# Reshaping an antibody interface against an XRE family regulator

The target was an XRE family transcriptional regulator from Enterobacterales, possibly one domain of it: MEPFNFKQFWLGMSKDERDAFAEEAGTTAHYIMTHTQRKTRMPKKRFIDQLFKACKKRKPNLTKQELVLFFY

The starting binder was an antibody Fv: VH: QVQLVESGGGVVQPGRSLRLSCAASGFTFSDYVMHWVRQAPGKGLEWVAVIINDINFKYYADSVKGRFTISRDNSKNTLYLQMNSLRAEDTAVYYCARGYSGPYYYDKYLDIWGQGTMVTVSS VL: DIQMTQSPSTLSASVGDRVTITCRASQSIDDDLAWYQQKPGKAPKLLIYKASSLQSGVPLRFSGSGSGTEFTLTISSLQPDDFATYYCQQYYKLITFGQGTKVEIK

The predicted pose of the binder on its target:
């Protein structure tokens, strides 16, 4: 299983795409830019589920395990 | 108070199977990420596996992938390691260990360790 | 995989000495590094997390520093209780331990 690179995925989006993604993930683009894409901490289930839901809309073949592995 | 106790170690022949258990007490077991770490006699520490119950995530070191299965039963406060197709190089003390859990996030350093259980794989 | 290399492998020192152990990562791990102490026949004990944060109950003579690829554990004044093997551990991506440093009291 190849690791999903959430940092590359996030930084590859335009500002408008990042804002839309963050809204769908239940957070702000600022929070993702400063914390999530930097993998500073492994978030608990609530945020992982929201993040995965937003990721899956843009990458339909993504599994939750692949997303979690980015933080591990 | 906070305690992890491993059991199920023993002497087995190569190719056989063994199941380790780790009984947890003194904390809310279901809130924590759990790991197995092993140490061959006279050698260093080698991480083996992790389980994150919330998201049904399991991951293994390459040396054990396909042969070992990590699992947990939160109703019994117990972590397991099913070890199949055992090899001589699997001989080690096996520790269960707890990953740090804050109110909103997990961290990946291991703040509580059990005393370990010895597995010897020899002919 | 991220490889962790400790030096020295064995260190002999006297009570009261300042002891420094180094740990080098094969790539940047930011400050996602922990240090553990293990005494013979015992489980490892967490000393330091996040490169420099002291775990509760650990004596103040222990300290950690570094970021990126190079890290140190320092014991400011070695005590008889500090005779042990010390391991670093990265947790930036998965988990890897260093090979260990055995501190022998001379």
């Amino acid at each position: 299983m190849e690791p999903f690179n959430f940092k590359q995925f996030w930084l590859g989006m335009s500002k408008d795409e990042r804002d839309a993604f963050a809204e769908e993930a239940g957070t702000t683009a600022h929070y993702i830019m400063t914390h999530t894409q930097r993998k500073t901490r492994m978030p608990k289930k609530r945020f992982i589920d929201q993040l995965f839901k937003a990721c899956k809309k843009r990458k339909p073949n993504l599994t939750k395990q692949e997303l979690v592995l980015f933080f591990y | 108070q906070v305690q992890l106790v491993e059991s199920g170690g023993g002497v087995v022949q190569p190719g056989r199977s063994l199941r380790l258990s780790c009984a947890a007490s003194g904390f809310t077991f279901s809130d924590y990420v759990m790991h197995w770490v092993r140490q061959a006699p006279g050698k260093g520490l080698e991480w083996v596996a992790v389980i994150i119950n919330d998201i049904n995530f399991k991951y293994y070191a390459d040396s054990v992938k396909g042969r070992f299965t990590i699992s947990r039963d939160n109703s019994k406060n117990t972590l397991y390691l099913q070890m199949n197709s055992l090899r001589a190089e699997d001989t080690a003390v096996y520790y269960c260990a707890r990953g740090y859990s804050g109110p909103y996030y997990y961290d990946k350093y291991l703040d509580i360790w059990g005393q370990g259980t010895m597995v010897t794989v020899s002919s | 995989d991220i490889q962790m290399t400790q030096s020295p492998s064995t260190l002999s020192a006297s009570v009261g000495d300042r002891v420094t152990i180094t740990c080098r990562a094969s790539q940047s791990i930011d400050d996602d590094l922990a240090w553990y102490q293990q005494k013979p026949g015992k489980a490892p004990k967490l000393l330091i997390y996040k490169a420099s944060s002291l775990q509760s109950g650990v004596p103040l003579r222990f300290s950690g520093s570094g970021s990126g690829t190079e890290f140190t554990l320092t014991i400011s004044s070695l005590q008889p209780d500090d005779f042990a093997t010390y391991y670093c551990q990265q947790y930036y991506k998965l988990i890897t331990f260093g090979q260990g440093t055995k501190v022998e009291i001379k």

The site combined a basic loop, around target K39 to K44, with helical residues including I48, V68 and L69, and the terminal Y72. Heavy-chain CDR3 followed the loop, while heavy-chain CDR2 covered the hydrophobic helical surface. Numbering is sequential along each chain.

All structures and binding effects here were model predictions, and experiments might show otherwise. Each variant was built from, and compared with, the best design so far, called the working design.

## 1. Heavy-chain Y106H and light-chain L94I

Heavy-chain Y106 touched target M42 and K44, and light-chain L94 touched target Y72. Both also made backbone hydrogen bonds. The predicted effect on binding was negligible, and neither replacement was kept.

The new residues preserved those contacts, perhaps because backbone bonds can survive a change to a similar side chain.

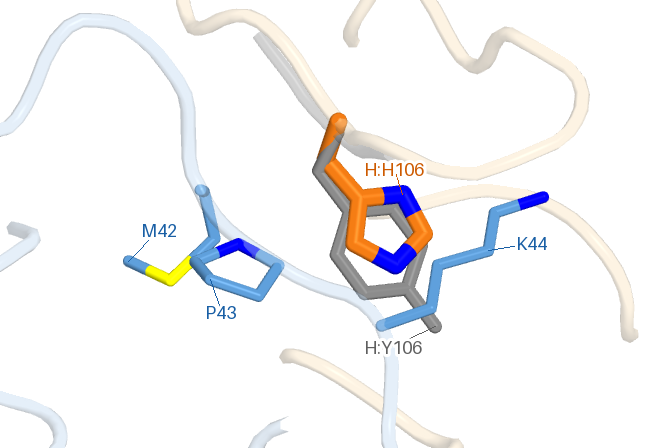
Heavy-chain Y106H is shown with the old side chain gray, the new one orange, and target M42, P43 and K44 blue. The close-ups each come from a single predicted structure, whose polar contacts are dashed; a bond that most other predictions lack is treated as absent in the text.

## 2. Heavy-chain H35D, F57R and S101L

H35 grazed target Y72, F57 covered target Q65, V68, L69 and Y72, and S101 hydrogen-bonded to target K44. Together, the replacements pushed predicted binding downward and were dropped.

No reliable pose emerged. Placing charges beside hydrophobic residues may have hurt, but no single replacement could be blamed.

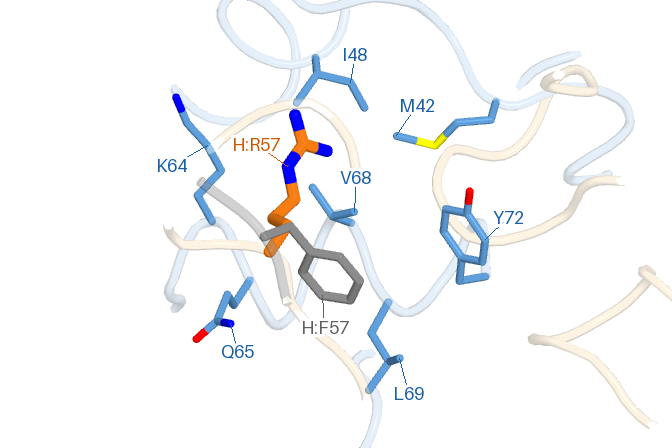
Heavy-chain F57R is overlaid on the earlier pose near target Q65, V68, L69 and Y72.

## 3. Heavy-chain K58Q and K108Y

The K58 backbone hydrogen-bonded to target Q65, while K108 bonded to the target F71 backbone and lay against target Y72. Modelled affinity went down, so the working design stayed.

The pose was uncertain. Losing the flexible, charged K108 side chain was one plausible cause.

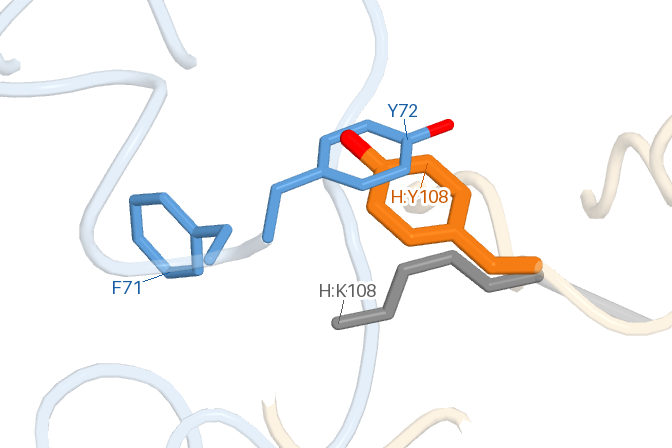
Heavy-chain K108Y is overlaid on the earlier pose beside target F71 and Y72.

## 4. Heavy-chain Y105F

Y105 rested against target R41. Carrying Y105F, the antibody was predicted to bind about as well as the working design, which was retained.

Phenylalanine kept the contact, suggesting that the hydroxyl added little to the ring's packing against arginine.

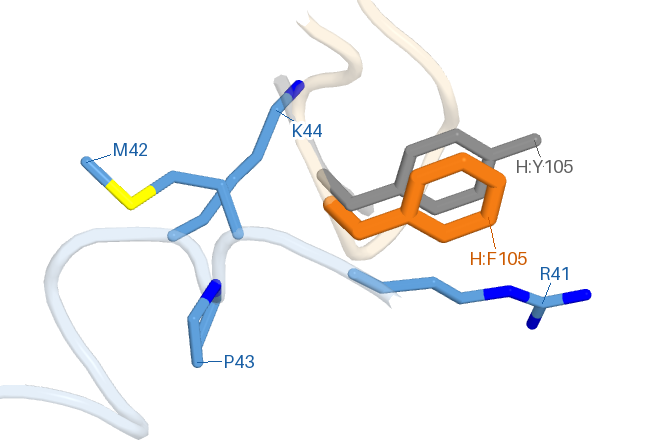
Heavy-chain Y105F is shown along target R41 to K44.

## 5. Heavy-chain G102A and light-chain L94G

Heavy-chain G102 bonded through its backbone to target K44. Light-chain L94 met target Y72 with both backbone and side chain. The prediction flagged an affinity gain, and this variant became the working design.

Both backbone bonds survived. Target Y72 lost its packing against the leucine and heavy-chain I52 but gained heavy-chain Y59, and light-chain K93 bonded to the target L69 backbone. Removing bulk may have let this region resettle, although the alanine could also have contributed.

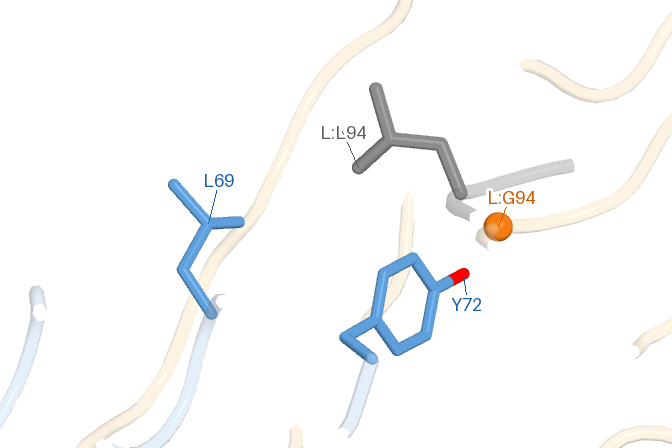
Light-chain L94G is shown beside target L69 and Y72.

## 6. Heavy-chain K108L

K108 hydrogen-bonded to the backbones of target F71 and Y72 and leaned on the latter residue. The computed effect on binding was unfavorable, so lysine stayed.

No dependable pose was obtained. Leucine's side chain cannot donate hydrogen bonds, so it probably suited the oxygens at the target's C-terminus poorly.

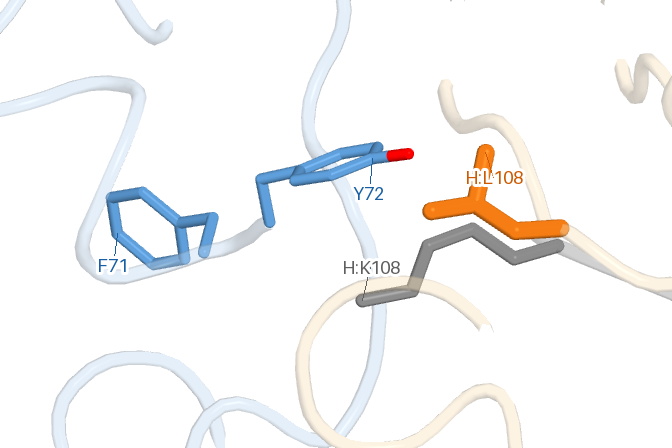
Heavy-chain K108L is shown beside target F71 and Y72.

## 7. Heavy-chain Y104F and Y105I

Y104 shared a backbone hydrogen bond with target K44, and Y105 lay against target R41. The pair lowered predicted binding and was discarded.

Both contacts persisted, leaving the loss unexplained. Since phenylalanine had been tolerated at 105, a flat ring may matter there, but Y104F could also have been responsible.

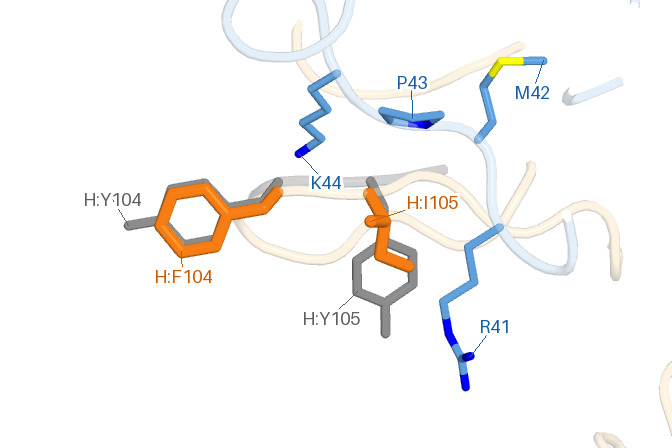
Heavy-chain Y104F and Y105I are shown along target R41 to K44.

## 8. Light-chain D32T

D32, in CDR1, only brushed target T40. Predicted affinity rose sharply, and D32T entered the working design.

The threonine and light-chain D30 now both packed against target T40, and heavy-chain D54 bonded to the target K45 backbone, although contacts with target M42 and L69 were lost. Threonine's methyl group probably offered a better packing surface than a charged, water-loving carboxylate.

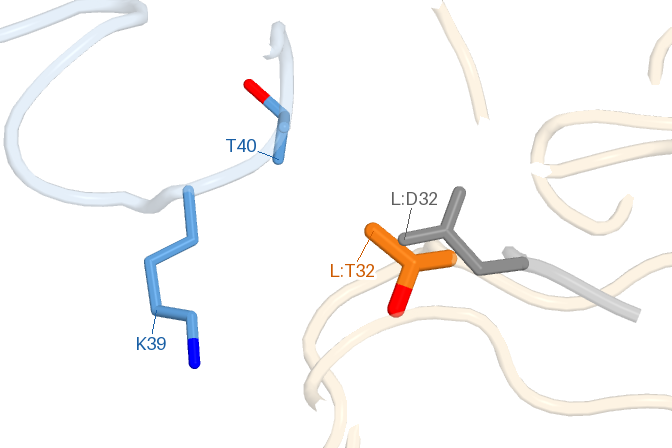
Light-chain D32T is shown beside target K39 and T40.

## 9. Light-chain D30Y

D30 formed a salt bridge with target R38 and touched target T40. With D30Y, the antibody was expected to bind more weakly, so aspartate stayed.

Tyrosine packed against both residues, and light-chain Y92 exchanged a hydrogen bond with target K39 for one with R38. In this setting, packing apparently did not repay the lost charge pair.

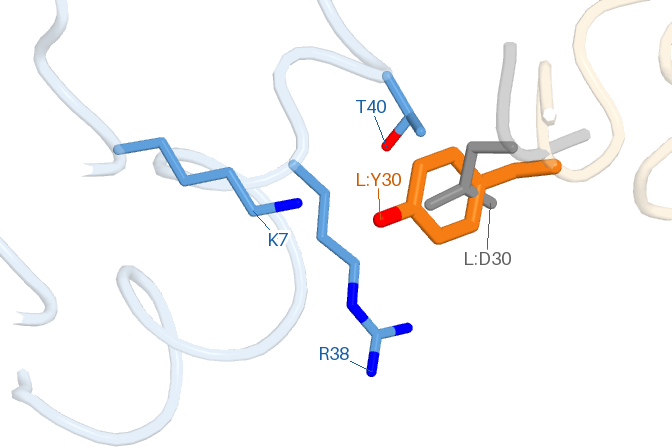
Light-chain D30Y is shown with target K7, R38 and T40.

## 10. Heavy-chain I55Q and light-chain Y92E

Heavy-chain I55 contacted target K45 and V68, while light-chain Y92 packed against and hydrogen-bonded to target K39. The prediction flagged a large affinity loss, and both replacements were dropped.

Glutamine lost target V68, glutamate left target K39, and light-chain CDR1 released target T40. Both positions probably needed more nonpolar surface, even next to lysines.

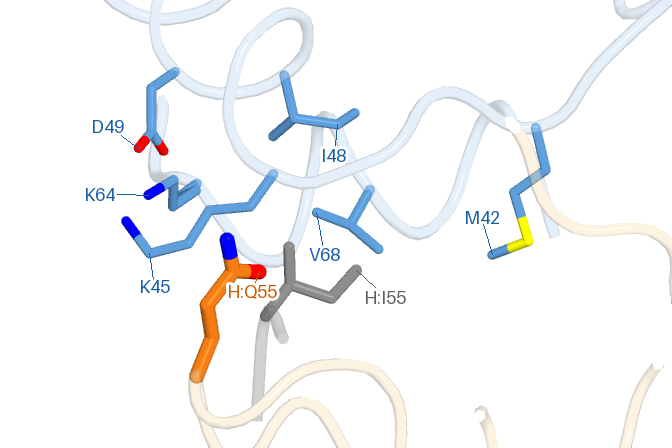
Heavy-chain I55Q is shown near target K45, I48 and V68.

## 11. Heavy-chain H35W and I52Q, light-chain Y92H

Heavy-chain H35 scarcely reached target Y72, heavy-chain I52 touched target M42, and light-chain Y92 held target K39. The modelled effect on binding was favorable, and all three replacements were carried forward.

Tryptophan and glutamine both packed against target Y72, with glutamine adding a hydrogen bond, while histidine preserved the target K39 contacts. Fuller enclosure of the terminal tyrosine may have outweighed hydrogen bonds lost elsewhere, though no replacement was tested alone.

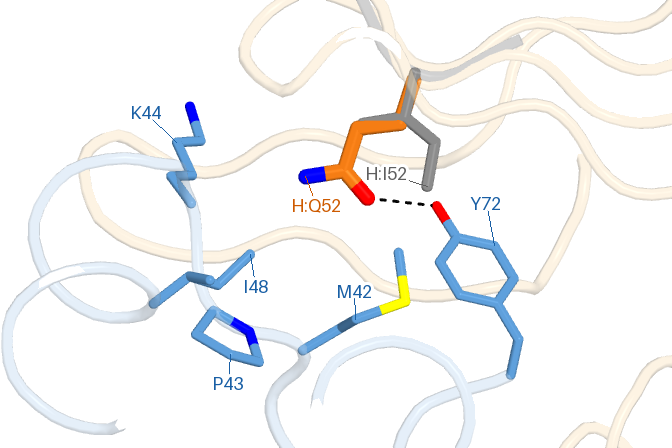
Heavy-chain I52Q is shown near target M42, I48 and Y72.

## 12. Heavy-chain Y59F and Y105D

Y59 rested on target L69, and Y105 on target R41. These replacements drove predicted binding steeply downward and were rejected.

Phenylalanine added contact with target Y72, and aspartate formed a salt bridge with target R41, so the contacts did not explain the loss. An exposed charge pair may have been worth less than aromatic packing, or the Y59 hydroxyl may have mattered.

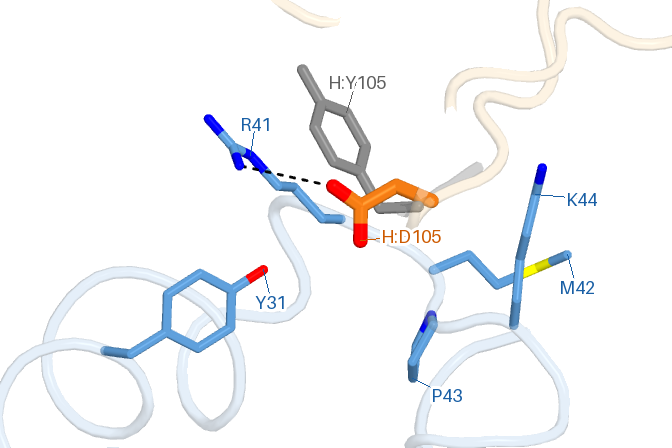
Heavy-chain Y105D is shown near target Y31 and R41.

## 13. Heavy-chain F57L and K108N

F57 spanned target Q65, V68, L69 and Y72. K108 touched target M42 and Y72 and bonded to the target F71 backbone. Computed affinity fell sharply, and the working design stood.

Leucine retained only target V68, and asparagine merely skimmed target M42. Both side chains were probably too small to do the original jobs, but their effects could not be separated.

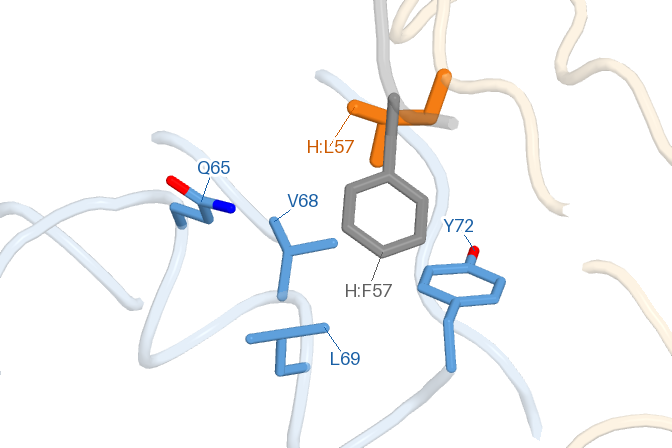
Heavy-chain F57L is shown with target Q65, V68, L69 and Y72.

## 14. Heavy-chain Y106R and light-chain T32S

Heavy-chain Y106 paired with the target M42 backbone and packed against target M42 and K44. Light-chain T32 touched target T40. Carrying both replacements, the antibody was predicted to bind far more weakly, and neither was kept.

The pose shifted, and neither new residue held a stable contact. Arginine may have been repelled by the basic loop, while serine lacked threonine's methyl group.

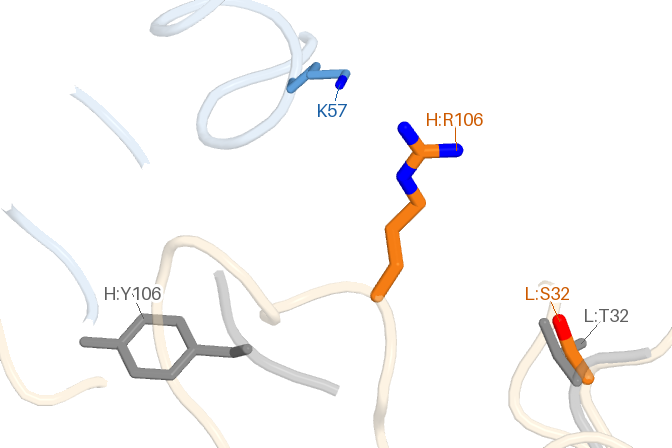
Heavy-chain Y106R and light-chain T32S are shown with target K57, the old binder overlaid on the new pose.

## 15. Heavy-chain D107T and light-chain D30Y

Heavy-chain D107 grazed target T40, and light-chain D30 formed a salt bridge with target R38. The prediction flagged an affinity gain, and both replacements joined the working design.

Threonine only brushed target T40 and M42. Tyrosine packed against target R38 and hydrogen-bonded to target K7, while light-chain H92 switched its hydrogen bonding to the target R38 backbone. D30Y alone had been unfavorable in variant 9, so the difference may have come from D107T, the intervening replacements or the new bond to target K7.

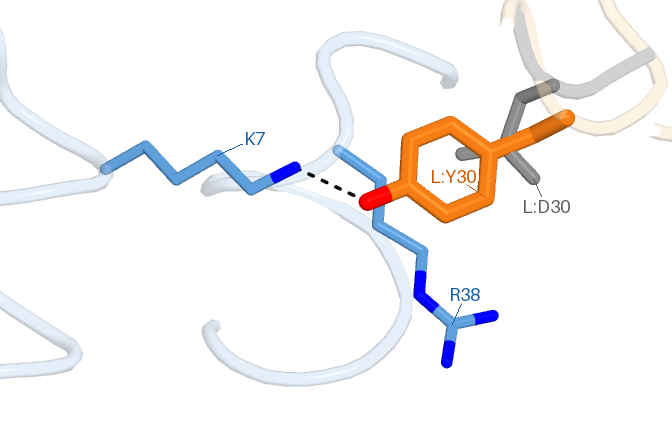
Light-chain D30Y is shown with target K7 and R38.

## 16. Light-chain H92L

H92 bonded to the target R38 backbone and lay against target K39. The predicted effect on binding was essentially null, so histidine stayed.

Leucine lost the bond but kept the packing, suggesting that packing mattered more here.

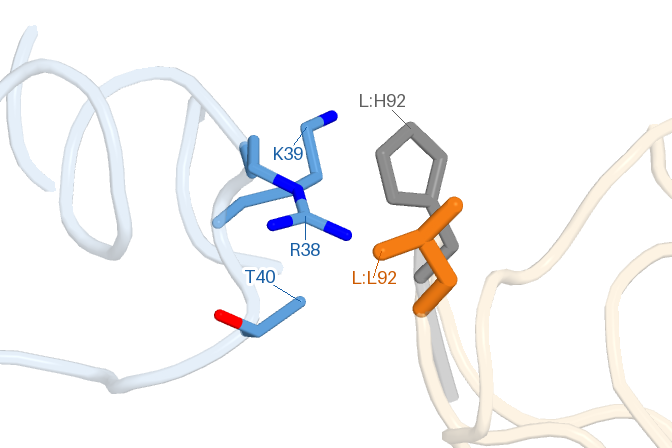
Light-chain H92L is shown beside target R38, K39 and T40.

## The resulting design

Variant 15 was the best overall: VH: QVQLVESGGGVVQPGRSLRLSCAASGFTFSDYVMWWVRQAPGKGLEWVAVIQNDINFKYYADSVKGRFTISRDNSKNTLYLQMNSLRAEDTAVYYCARGYSAPYYYTKYLDIWGQGTMVTVSS VL: DIQMTQSPSTLSASVGDRVTITCRASQSIYDTLAWYQQKPGKAPKLLIYKASSLQSGVPLRFSGSGSGTEFTLTISSLQPDDFATYYCQQYHKGITFGQGTKVEIK

It carried heavy-chain H35W, I52Q, G102A and D107T with light-chain D30Y, D32T, Y92H and L94G. Its predicted binding was far better than that of the starting antibody, and its interface was modelled with confidence.

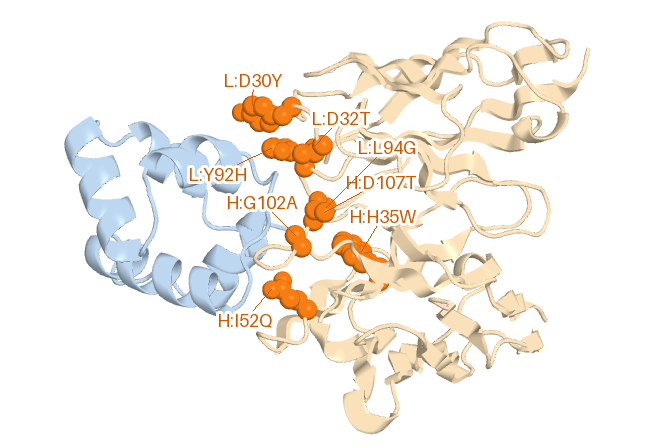
The final complex is shown with the target pale blue, the binder pale orange and the changed side chains as orange spheres.

## What this target wants from a binder

Around target Y72, the predictions favored heavy-chain W35 for packing, Q52 for hydrogen bonding and K108 for reaching the neighboring backbone, together with a small residue at light-chain 94. Of these, only the lysine was tested alone. On the helical surface they favored hydrophobic heavy-chain I55 and aromatic F57.

Along the basic loop, they favored rings at heavy-chain 105 and 106, a side chain able to pack at light-chain 92 and, most clearly, threonine at light-chain 32. Tyrosine at light-chain 30 depended on its context.

The predictions argued against replacing heavy-chain K108, shrinking heavy-chain F57 or trading packing residues for charged ones, even where the target offered an opposite charge.